# Substitutions in a nanobody designed against a bacterial arsenate reductase

The starting design was a 126-residue nanobody (VHH) modelled against one face of a bacterial arsenate reductase. All structures and binding effects reported here came from prediction, not from experiment. Residues are numbered sequentially along each chain, rather than by an antibody scheme.

Target sequence: MGLKIYHNPRCSKSRQALVILTEAGVDFDIVEYLKTGLSIGELEDLATKIGGDVRAMMRAGEGIYKELQLENESDDTALIKAMAENPILLERPLVSDGKMALVCRPPELAERFFD

Starting nanobody sequence: QVQLQESGGGLVQAGGSLRLSCAASGNIFSDTIFGWYRQAPGKERELVASIYSGGYTYYADSVKGRFTISRDNAKNTVYLQMNSLKPEDTAVYYCAARLVRVTDLGIVRVGPYVYWGQGTQVTVSS

The predicted pose of the binder on its target:
């Protein structure tokens, strides 16, 4: 079961979730997705784990979201493609394991992955 | 194996300053996560400050603005600068390290094991 945090170091909530995982003393991966990018397959896996709602893991307030008119997009495949091309669209911090994914806002939601 | 040796503790008057050092030896890589922890008598050990491989830092609310964590990778040394010390800062201070591994894809894998130093006493008198 691969525990991962999708992390933006410039985001205070993302840093807070990182400390929560670090202090839990568990194995986990830090994915700085703005540097590594996000593959289509990875995003599809996250969408499944978050419960099938792609928009639940998107940042609707980003300029690129409006520029691409994503609020009008009905095709989840198109939303995933937009996120792969524009990783800033991923809401952070996002934590996942082999079973589920959560947007950890507030950061304390990360605690659900190690009790 | 990683070995951590703290120094710089001692007795200081309230309002004073101390700088703690943690010399790290063994198979240390620049991508190690370091932290300073403290444990006062009768209390649980608590995180004071941490520094991640990218230089990002975290501070407990009780020390923000007064304490600064830093690292010198060339010397394999981590510092805790403690200013405006208060009697409630009295504790044994521990340096800790978690080794990480960076994959070919740039993912940072954090292992579960924490290496601890022996601790250094800081006593702040009124």
């Amino acid at each position: 079961m691969g525990l991962k945090i999708y992390h933006n170091p410039r985001c205070s909530k993302s840093r807070q979730a990182l400390v929560i995982l670090t202090e839990a003393g568990v194995d986990f991966d830090i994915v700085e997705y703005l540097k590594t990018g996000l593959s289509i397959g990875e995003l599809e896996d996250l969408a499944t784990k978050i419960g099938g709602d792609v928009r639940a893991m998107m940042r609707a307030g980003e300029g690129i979201y409006k520029e691409l008119q994503l609020e009008n997009e009905s095709d989840d495949t198109a939303l995933i493609k937009a996120m792969a091309e524009n990783p800033i669209l991923l809401e952070r911090p996002l934590v996942s394991d082999g079973k589920m994914a959560l947007v950890c806002r507030p950061p304390e939601l990360a605690e659900r992955f190690f009790d | 194996q990683v070995q951590l040796q703290e120094s710089g503790g001692g007795l200081v008057q309230a309002g004073g300053s101390l700088r703690l050092s943690c010399a790290a030896s063994g198979n240390i890589f620049s991508d190690t996560i370091f932290g300073w922890y403290r444990q006062a008598p009768g209390k649980e050990r608590e995180l004071v400050a941490s520094i991640y491989s990218g230089g990002y830092t975290y501070y407990a609310d009780s020390v923000k603005g007064r304490f600064t964590i830093s690292r010198d990778n060339a010397k394999n040394t981590v510092y805790l600068q403690m200013n405006s010390l208060k009697p409630e800062d009295t504790a044994v201070y521990y340096c800790a390290a978690r080794l990480v591994r960076v994959t070919d894809l740039g993912i940072v894998r954090v292992g579960p094991y924490v290496y601890w130093g022996q601790g250094t006493q800081v006593t702040v008198s009124s």

The nanobody straddled a target helix and the adjacent strand. Its CDR3 ran alongside the strand, with V108 and V110 forming backbone hydrogen bonds to target I30 and F28. Binder R109 made a salt bridge with target D29, I107 lay against D29 and V31, and P112 rested on the loop residues V26 and D27. Binder R98 hydrogen-bonded to the backbone of target T22 and V26.

On the helix side, Y52 of CDR2 covered target L18 and T22, Y58 met V19, and Y56 reached P9. The framework residues Y37 and L47 contacted target E23. Each variant was made from, and compared with, the best design up to that point, called the parent.

## 1. Y58V and V110L

Together, Y58V in CDR2 and V110L in CDR3 were predicted to diminish binding sharply. In the parent, Y58 had touched target V19, and V110 had fitted against F28 and I30. The variant could not be placed reliably on the target, so its contacts were unknown and neither substitution could be singled out.

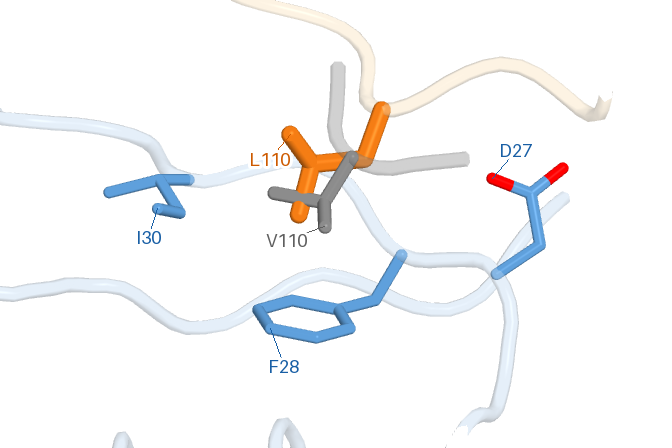
Close-up of V110L near target D27, F28 and I30, with the old side chain in gray, the new one in orange and target residues in blue. Here and below, any dashes link polar atoms that lie close in one sampled model; a bond that most other predictions lack is treated as absent in the text.

## 2. R109I

R109I, in CDR3, made the nanobody far less likely to bind, by the model. The arginine had formed a salt bridge with target D29, which a hydrophobic isoleucine cannot do. No dependable complex emerged, suggesting that this charge pair helped hold the loop against the strand.

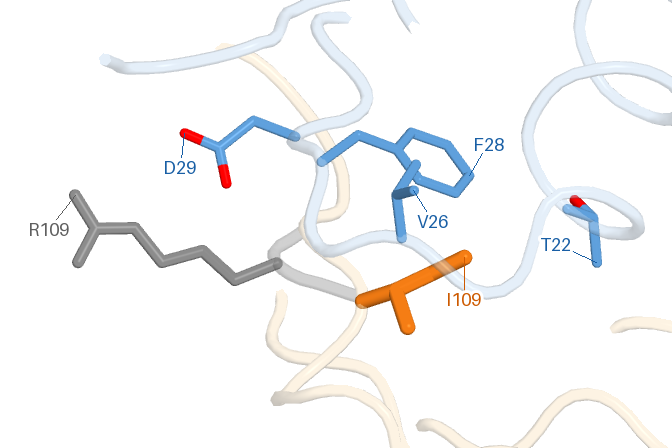
R109I near target F28 and D29, with the variant superimposed on the earlier design's pose.

## 3. Y58M

The CDR2 substitution Y58M was computed to be strongly unfavorable. Whereas tyrosine had rested on target V19, methionine contacted R15, and binder P112 lost its contact with target V26. A flexible side chain may have supported the helix less well than a broad, rigid ring.

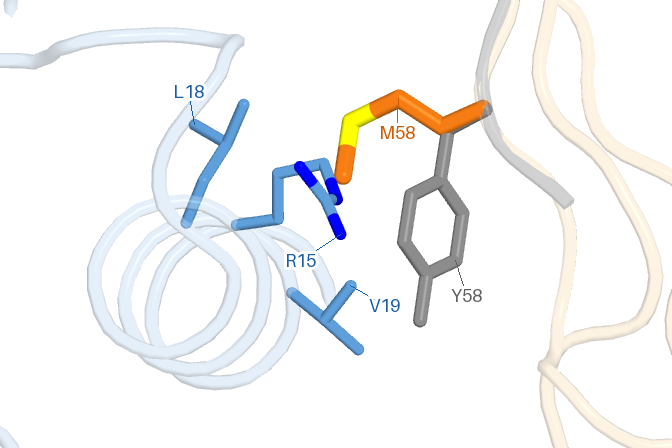
Y58M near target R15, L18 and V19, with the earlier binder superimposed on the new pose.

## 4. R109T and G111R

Combining R109T and G111R in CDR3 was predicted to diminish binding greatly. Threonine removed the positive partner of target D29, while arginine added bulk where glycine had only grazed V26 and D27. The model found no convincing placement. A nearby arginine evidently did not rescue the design, although the two effects could not be separated.

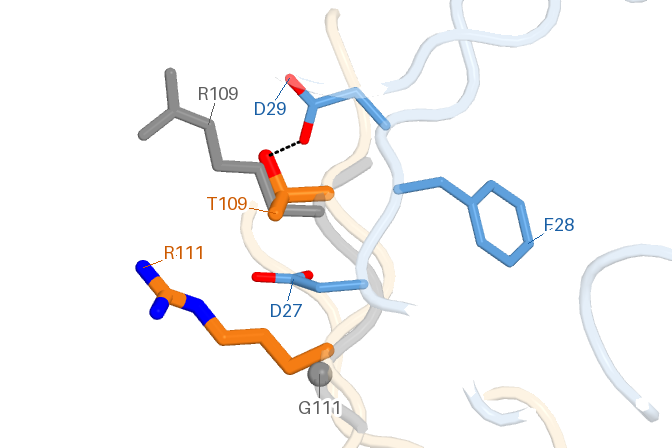
R109T and G111R beside target D27, F28 and D29.

## 5. Y56R

With Y56R in CDR2, the design was much less likely to bind, by the model. Arginine still touched target P9, as tyrosine had, but binder P112 no longer contacted target V26. The contacts explained little of so large a decline, though a positive charge may have been poorly suited to the neighborhood of target R15.

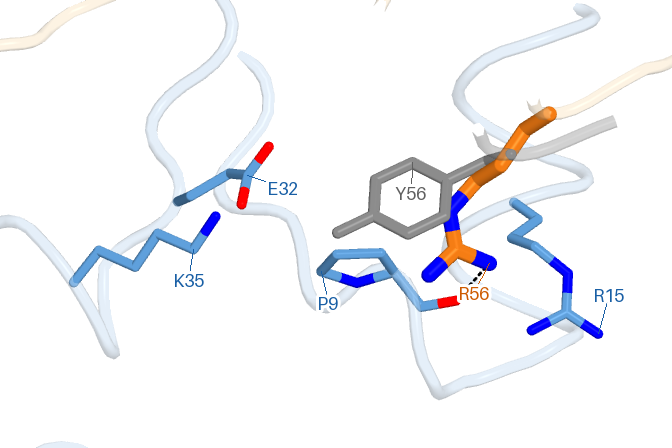
Y56R with target P9, R15, E32 and K35.

## 6. I107Y and V114I

The CDR3 pair I107Y and V114I was computed to be unfavorable. Tyrosine kept the isoleucine's contacts with target D29 and V31, reached K4 and hydrogen-bonded to E42. Position 114 had no lasting contact with the target in either form. The added contacts thus did not yield a better design, and the cost could have come from either substitution.

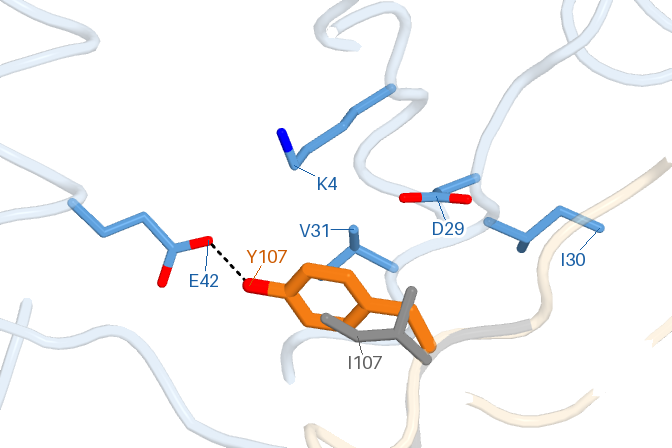
I107Y among target K4, D29, V31 and E42.

## 7. Y52R

Y52R, in CDR2, was predicted to diminish binding severely. The tyrosine had lain over target L18 and T22 and hydrogen-bonded to T22, and without it the model settled on no reliable complex. A charged, flexible arginine was probably a poor cover for this largely nonpolar patch of helix.

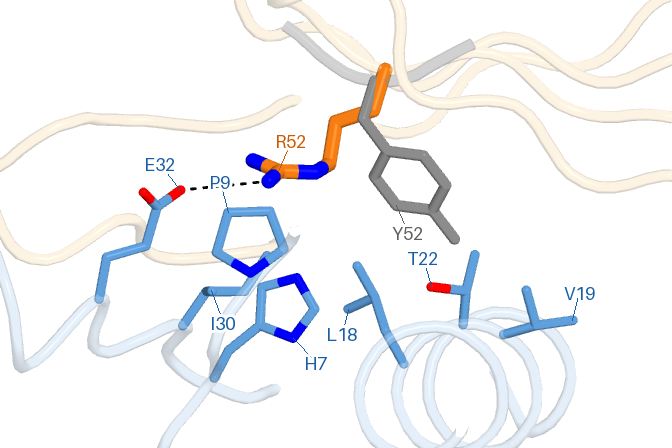
Y52R near target L18, V19 and T22.

## 8. P112A

P112A, in CDR3, was computed to be favorable. Alanine preserved the proline's contacts with target V26 and D27 and added a hydrogen bond to D27 through its backbone. Proline has no amide hydrogen to donate, so freeing that group plausibly explained the gain. This variant became the parent.

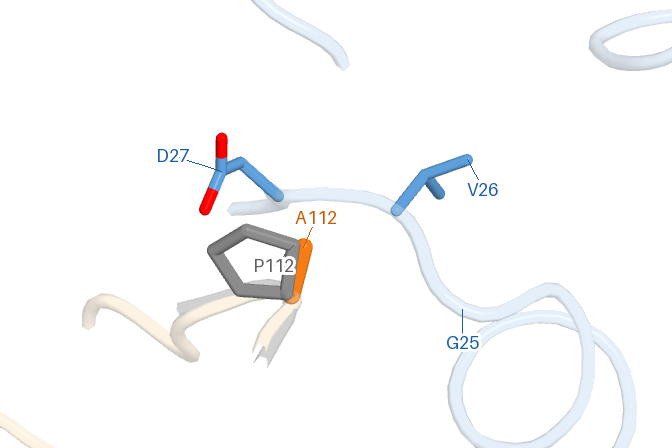
P112A beside target G25, V26 and D27.

## 9. G106E

The CDR3 substitution G106E left the nanobody far less likely to bind, by the model. Glycine had only brushed target T36, and the glutamate variant gave no trustworthy pose. So slight a contact could not explain the result. The new side chain might have restricted the loop, or its charge might have been repelled by acidic target residues.

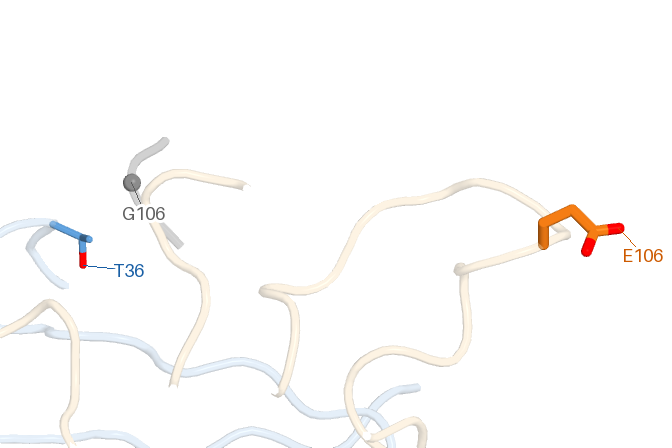
G106E near target T36, with the variant overlaid on the earlier design's pose.

## 10. V108K and V110Y

V108K with V110Y, both in CDR3, was computed to be highly unfavorable. Both positions kept their backbone hydrogen bonds, and Y110 still lay against target F28 and I30. K108 exchanged side-chain contact with target I30 for a salt bridge to E32. Elsewhere, binder Y56 lost contact with target P9, and A112 no longer rested on D27. The larger side chains may jointly have disturbed the fit by more than the salt bridge could offset.

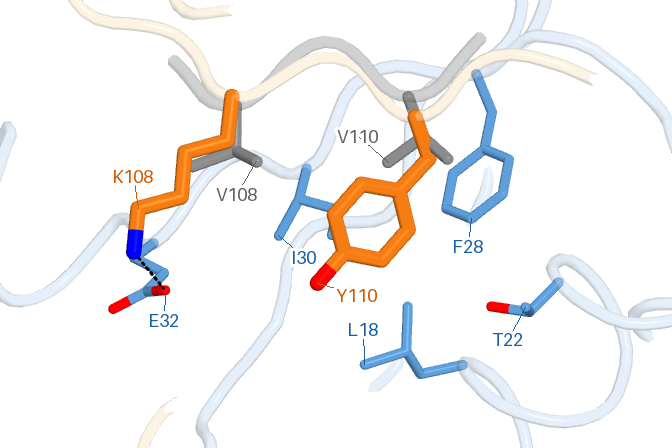
V108K and V110Y near target F28, I30 and E32.

## 11. V110I

On its own, V110I in CDR3 was predicted to diminish binding markedly. Like valine, isoleucine formed the backbone hydrogen bond to target F28 and touched F28 and I30, so the contacts offered no explanation. The site may have been too snug for even one extra carbon.

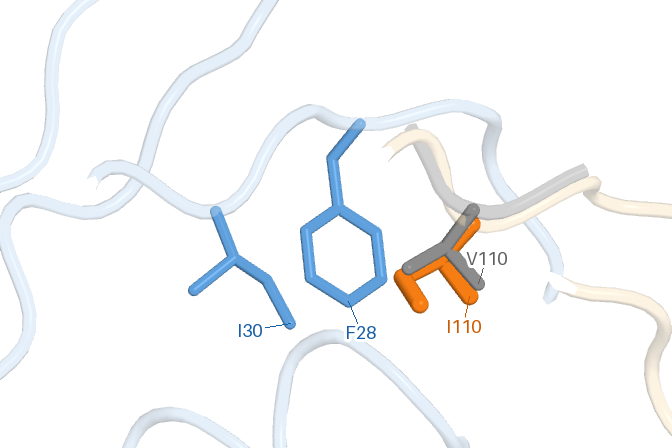
V110I against target F28 and I30.

## 12. G106Q

G106Q, in CDR3, was computed to be essentially neutral. Glutamine skimmed target T36 as glycine had, while binder R98 lost its hydrogen bond to the backbone of target V26. Because glutamine resembles glutamate in size, the penalty for G106E probably reflected charge more than bulk. The parent was retained.

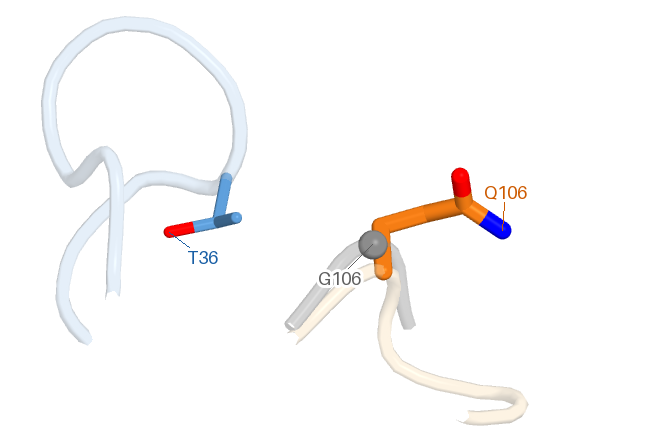
G106Q beside target T36.

## 13. Y56F

Y56F, in CDR2, was predicted to boost binding. In the current parent, tyrosine had hydrogen-bonded to target H7 and contacted P9 and L18. Phenylalanine lay instead on the helix residues R15 and V19. Losing the hydroxyl apparently let the ring settle on the nonpolar surface offered by the valine and the arginine's aliphatic stem. Y56F joined P112A in the parent.

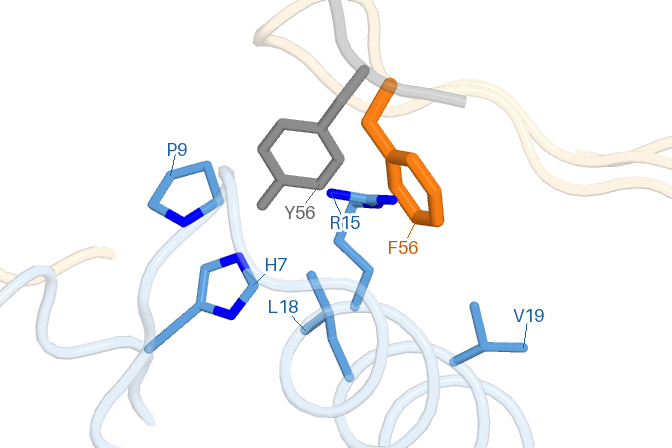
Y56F with target H7, P9, R15, L18 and V19.

## 14. R109S

The model rated the CDR3 variant R109S much less likely to bind. Serine hydrogen-bonded to target D29 but could not reproduce the arginine's salt bridge or its close contact. The helix side also loosened: binder Y37 lost its hydrogen bond to target E23, and Y52 lost contact with L18 and V19. As with isoleucine and threonine here, the missing positive charge was a plausible cause.

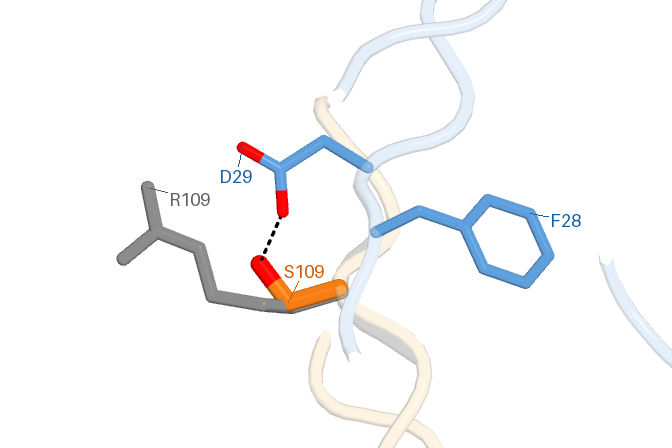
R109S beside target F28 and D29.

## 15. Y52E

Y52E, in CDR2, was computed to be very unfavorable. Glutamate gave up the tyrosine's contacts with target L18, V19 and T22, hydrogen-bonding instead to H7 and approaching the like-charged E32. Binder Y37 lost its hold on target E23, and F56 shifted from R15 toward P9. Since either charge at position 52 had fared badly, loss of the aromatic ring seemed the common cause, perhaps compounded here by repulsion.

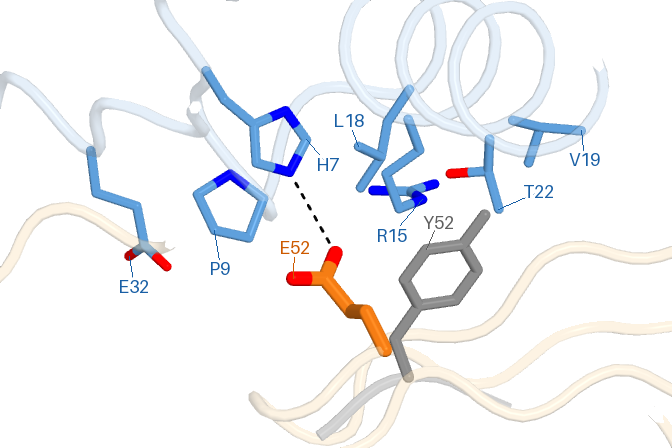
Y52E among target H7, L18, V19, T22 and E32.

## 16. R98A

R98A, near the start of CDR3, was predicted to diminish binding drastically. The arginine had lain against target T22 and hydrogen-bonded to the backbone of T22 and V26, where the helix gives way to a loop. Alanine has neither the reach nor the side-chain donors for this, and the variant could not be positioned with confidence. R98 therefore appeared to anchor the end of the helix.

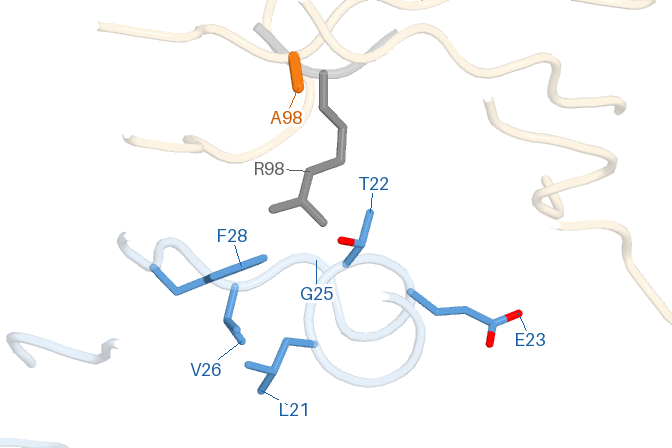
R98A near target T22, E23, G25 and V26.

## 17. F56L and V110A

Pairing F56L in CDR2 with V110A in CDR3 made the design far less likely to bind, by the model. Leucine touched target P9 in place of R15 and V19. Alanine kept the backbone hydrogen bond and contact with target F28 but no longer reached I30. Binder Y52 also came away from target V19 and T22. Both substitutions reduced nonpolar surface, and either could have contributed.

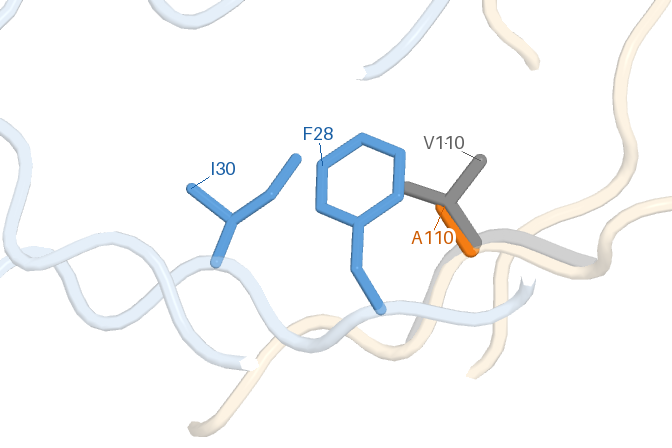
V110A beside target F28 and I30.

## 18. S53M and G111P

S53M in CDR2, together with G111P in CDR3, was predicted to boost binding. Methionine just reached target I30, where serine had made no consistent contact, and proline grazed V26 and D27 much as glycine had. Binder R98 gained a salt bridge with target E23 and lost its hydrogen bond to the V26 backbone. Proline may have stiffened the loop, or methionine may have helped indirectly, but neither was tried alone. Both were carried forward.

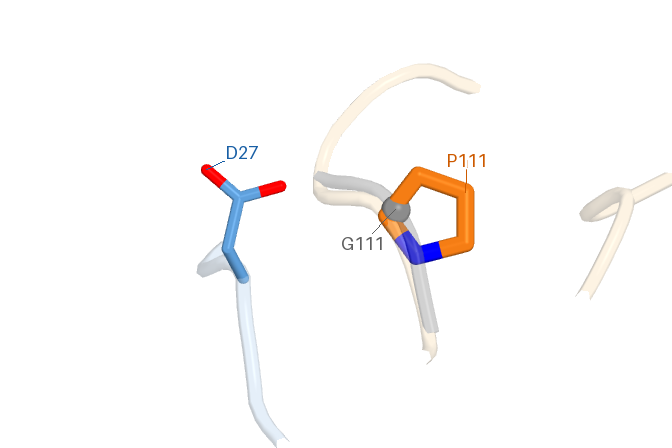
G111P beside target D27.

## The resulting design

The best design carried S53M, Y56F, G111P and P112A. It was far more likely to bind than the starting nanobody, by the model, and its interface was predicted with confidence.

Final nanobody sequence: QVQLQESGGGLVQAGGSLRLSCAASGNIFSDTIFGWYRQAPGKERELVASIYMGGFTYYADSVKGRFTISRDNAKNTVYLQMNSLKPEDTAVYYCAARLVRVTDLGIVRVPAYVYWGQGTQVTVSS

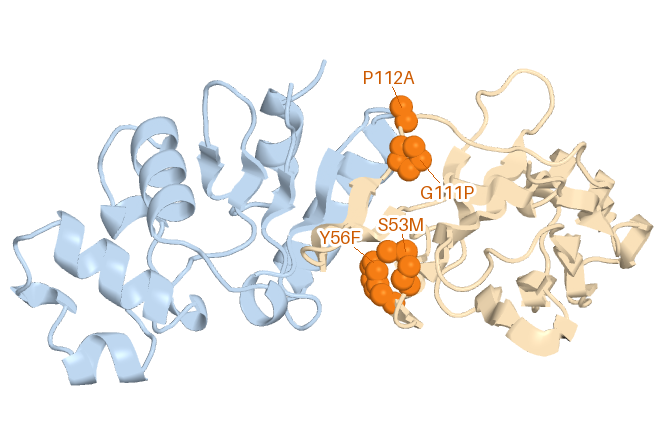
The whole final complex, with the target in pale blue, the nanobody in pale orange and side chains that differ from the start as orange spheres.

## What the predictions favor against this target

Along the target strand, the predictions favored CDR3 backbone pairing with F28 and I30, with compact valines at binder positions 108 and 110. The evidence was clearest at 110, where even isoleucine was costly. Target D29 was best met by arginine at 109, and D27 by a small residue at 112 with a free backbone amide. Isoleucine remained at 107, against target D29 and V31.

On the helix, the predictions favored aromatic rings over target R15, L18, V19 and T22: tyrosine at binder positions 52 and 58, and phenylalanine at 56. Arginine at 98 held the helix end through target T22 and E23, beside the framework residues Y37 and L47, which were never varied. Methionine at 53 and proline at 111 were supported only as a pair.

The computed outcomes argued against charged side chains at 52, arginine at 56, negative charge at 106, and replacing either R98 or R109. They also cautioned against adding contacts at the expense of fit: variants that gained a hydrogen bond or salt bridge to target E42, E32 or H7 still fared worse than their parents.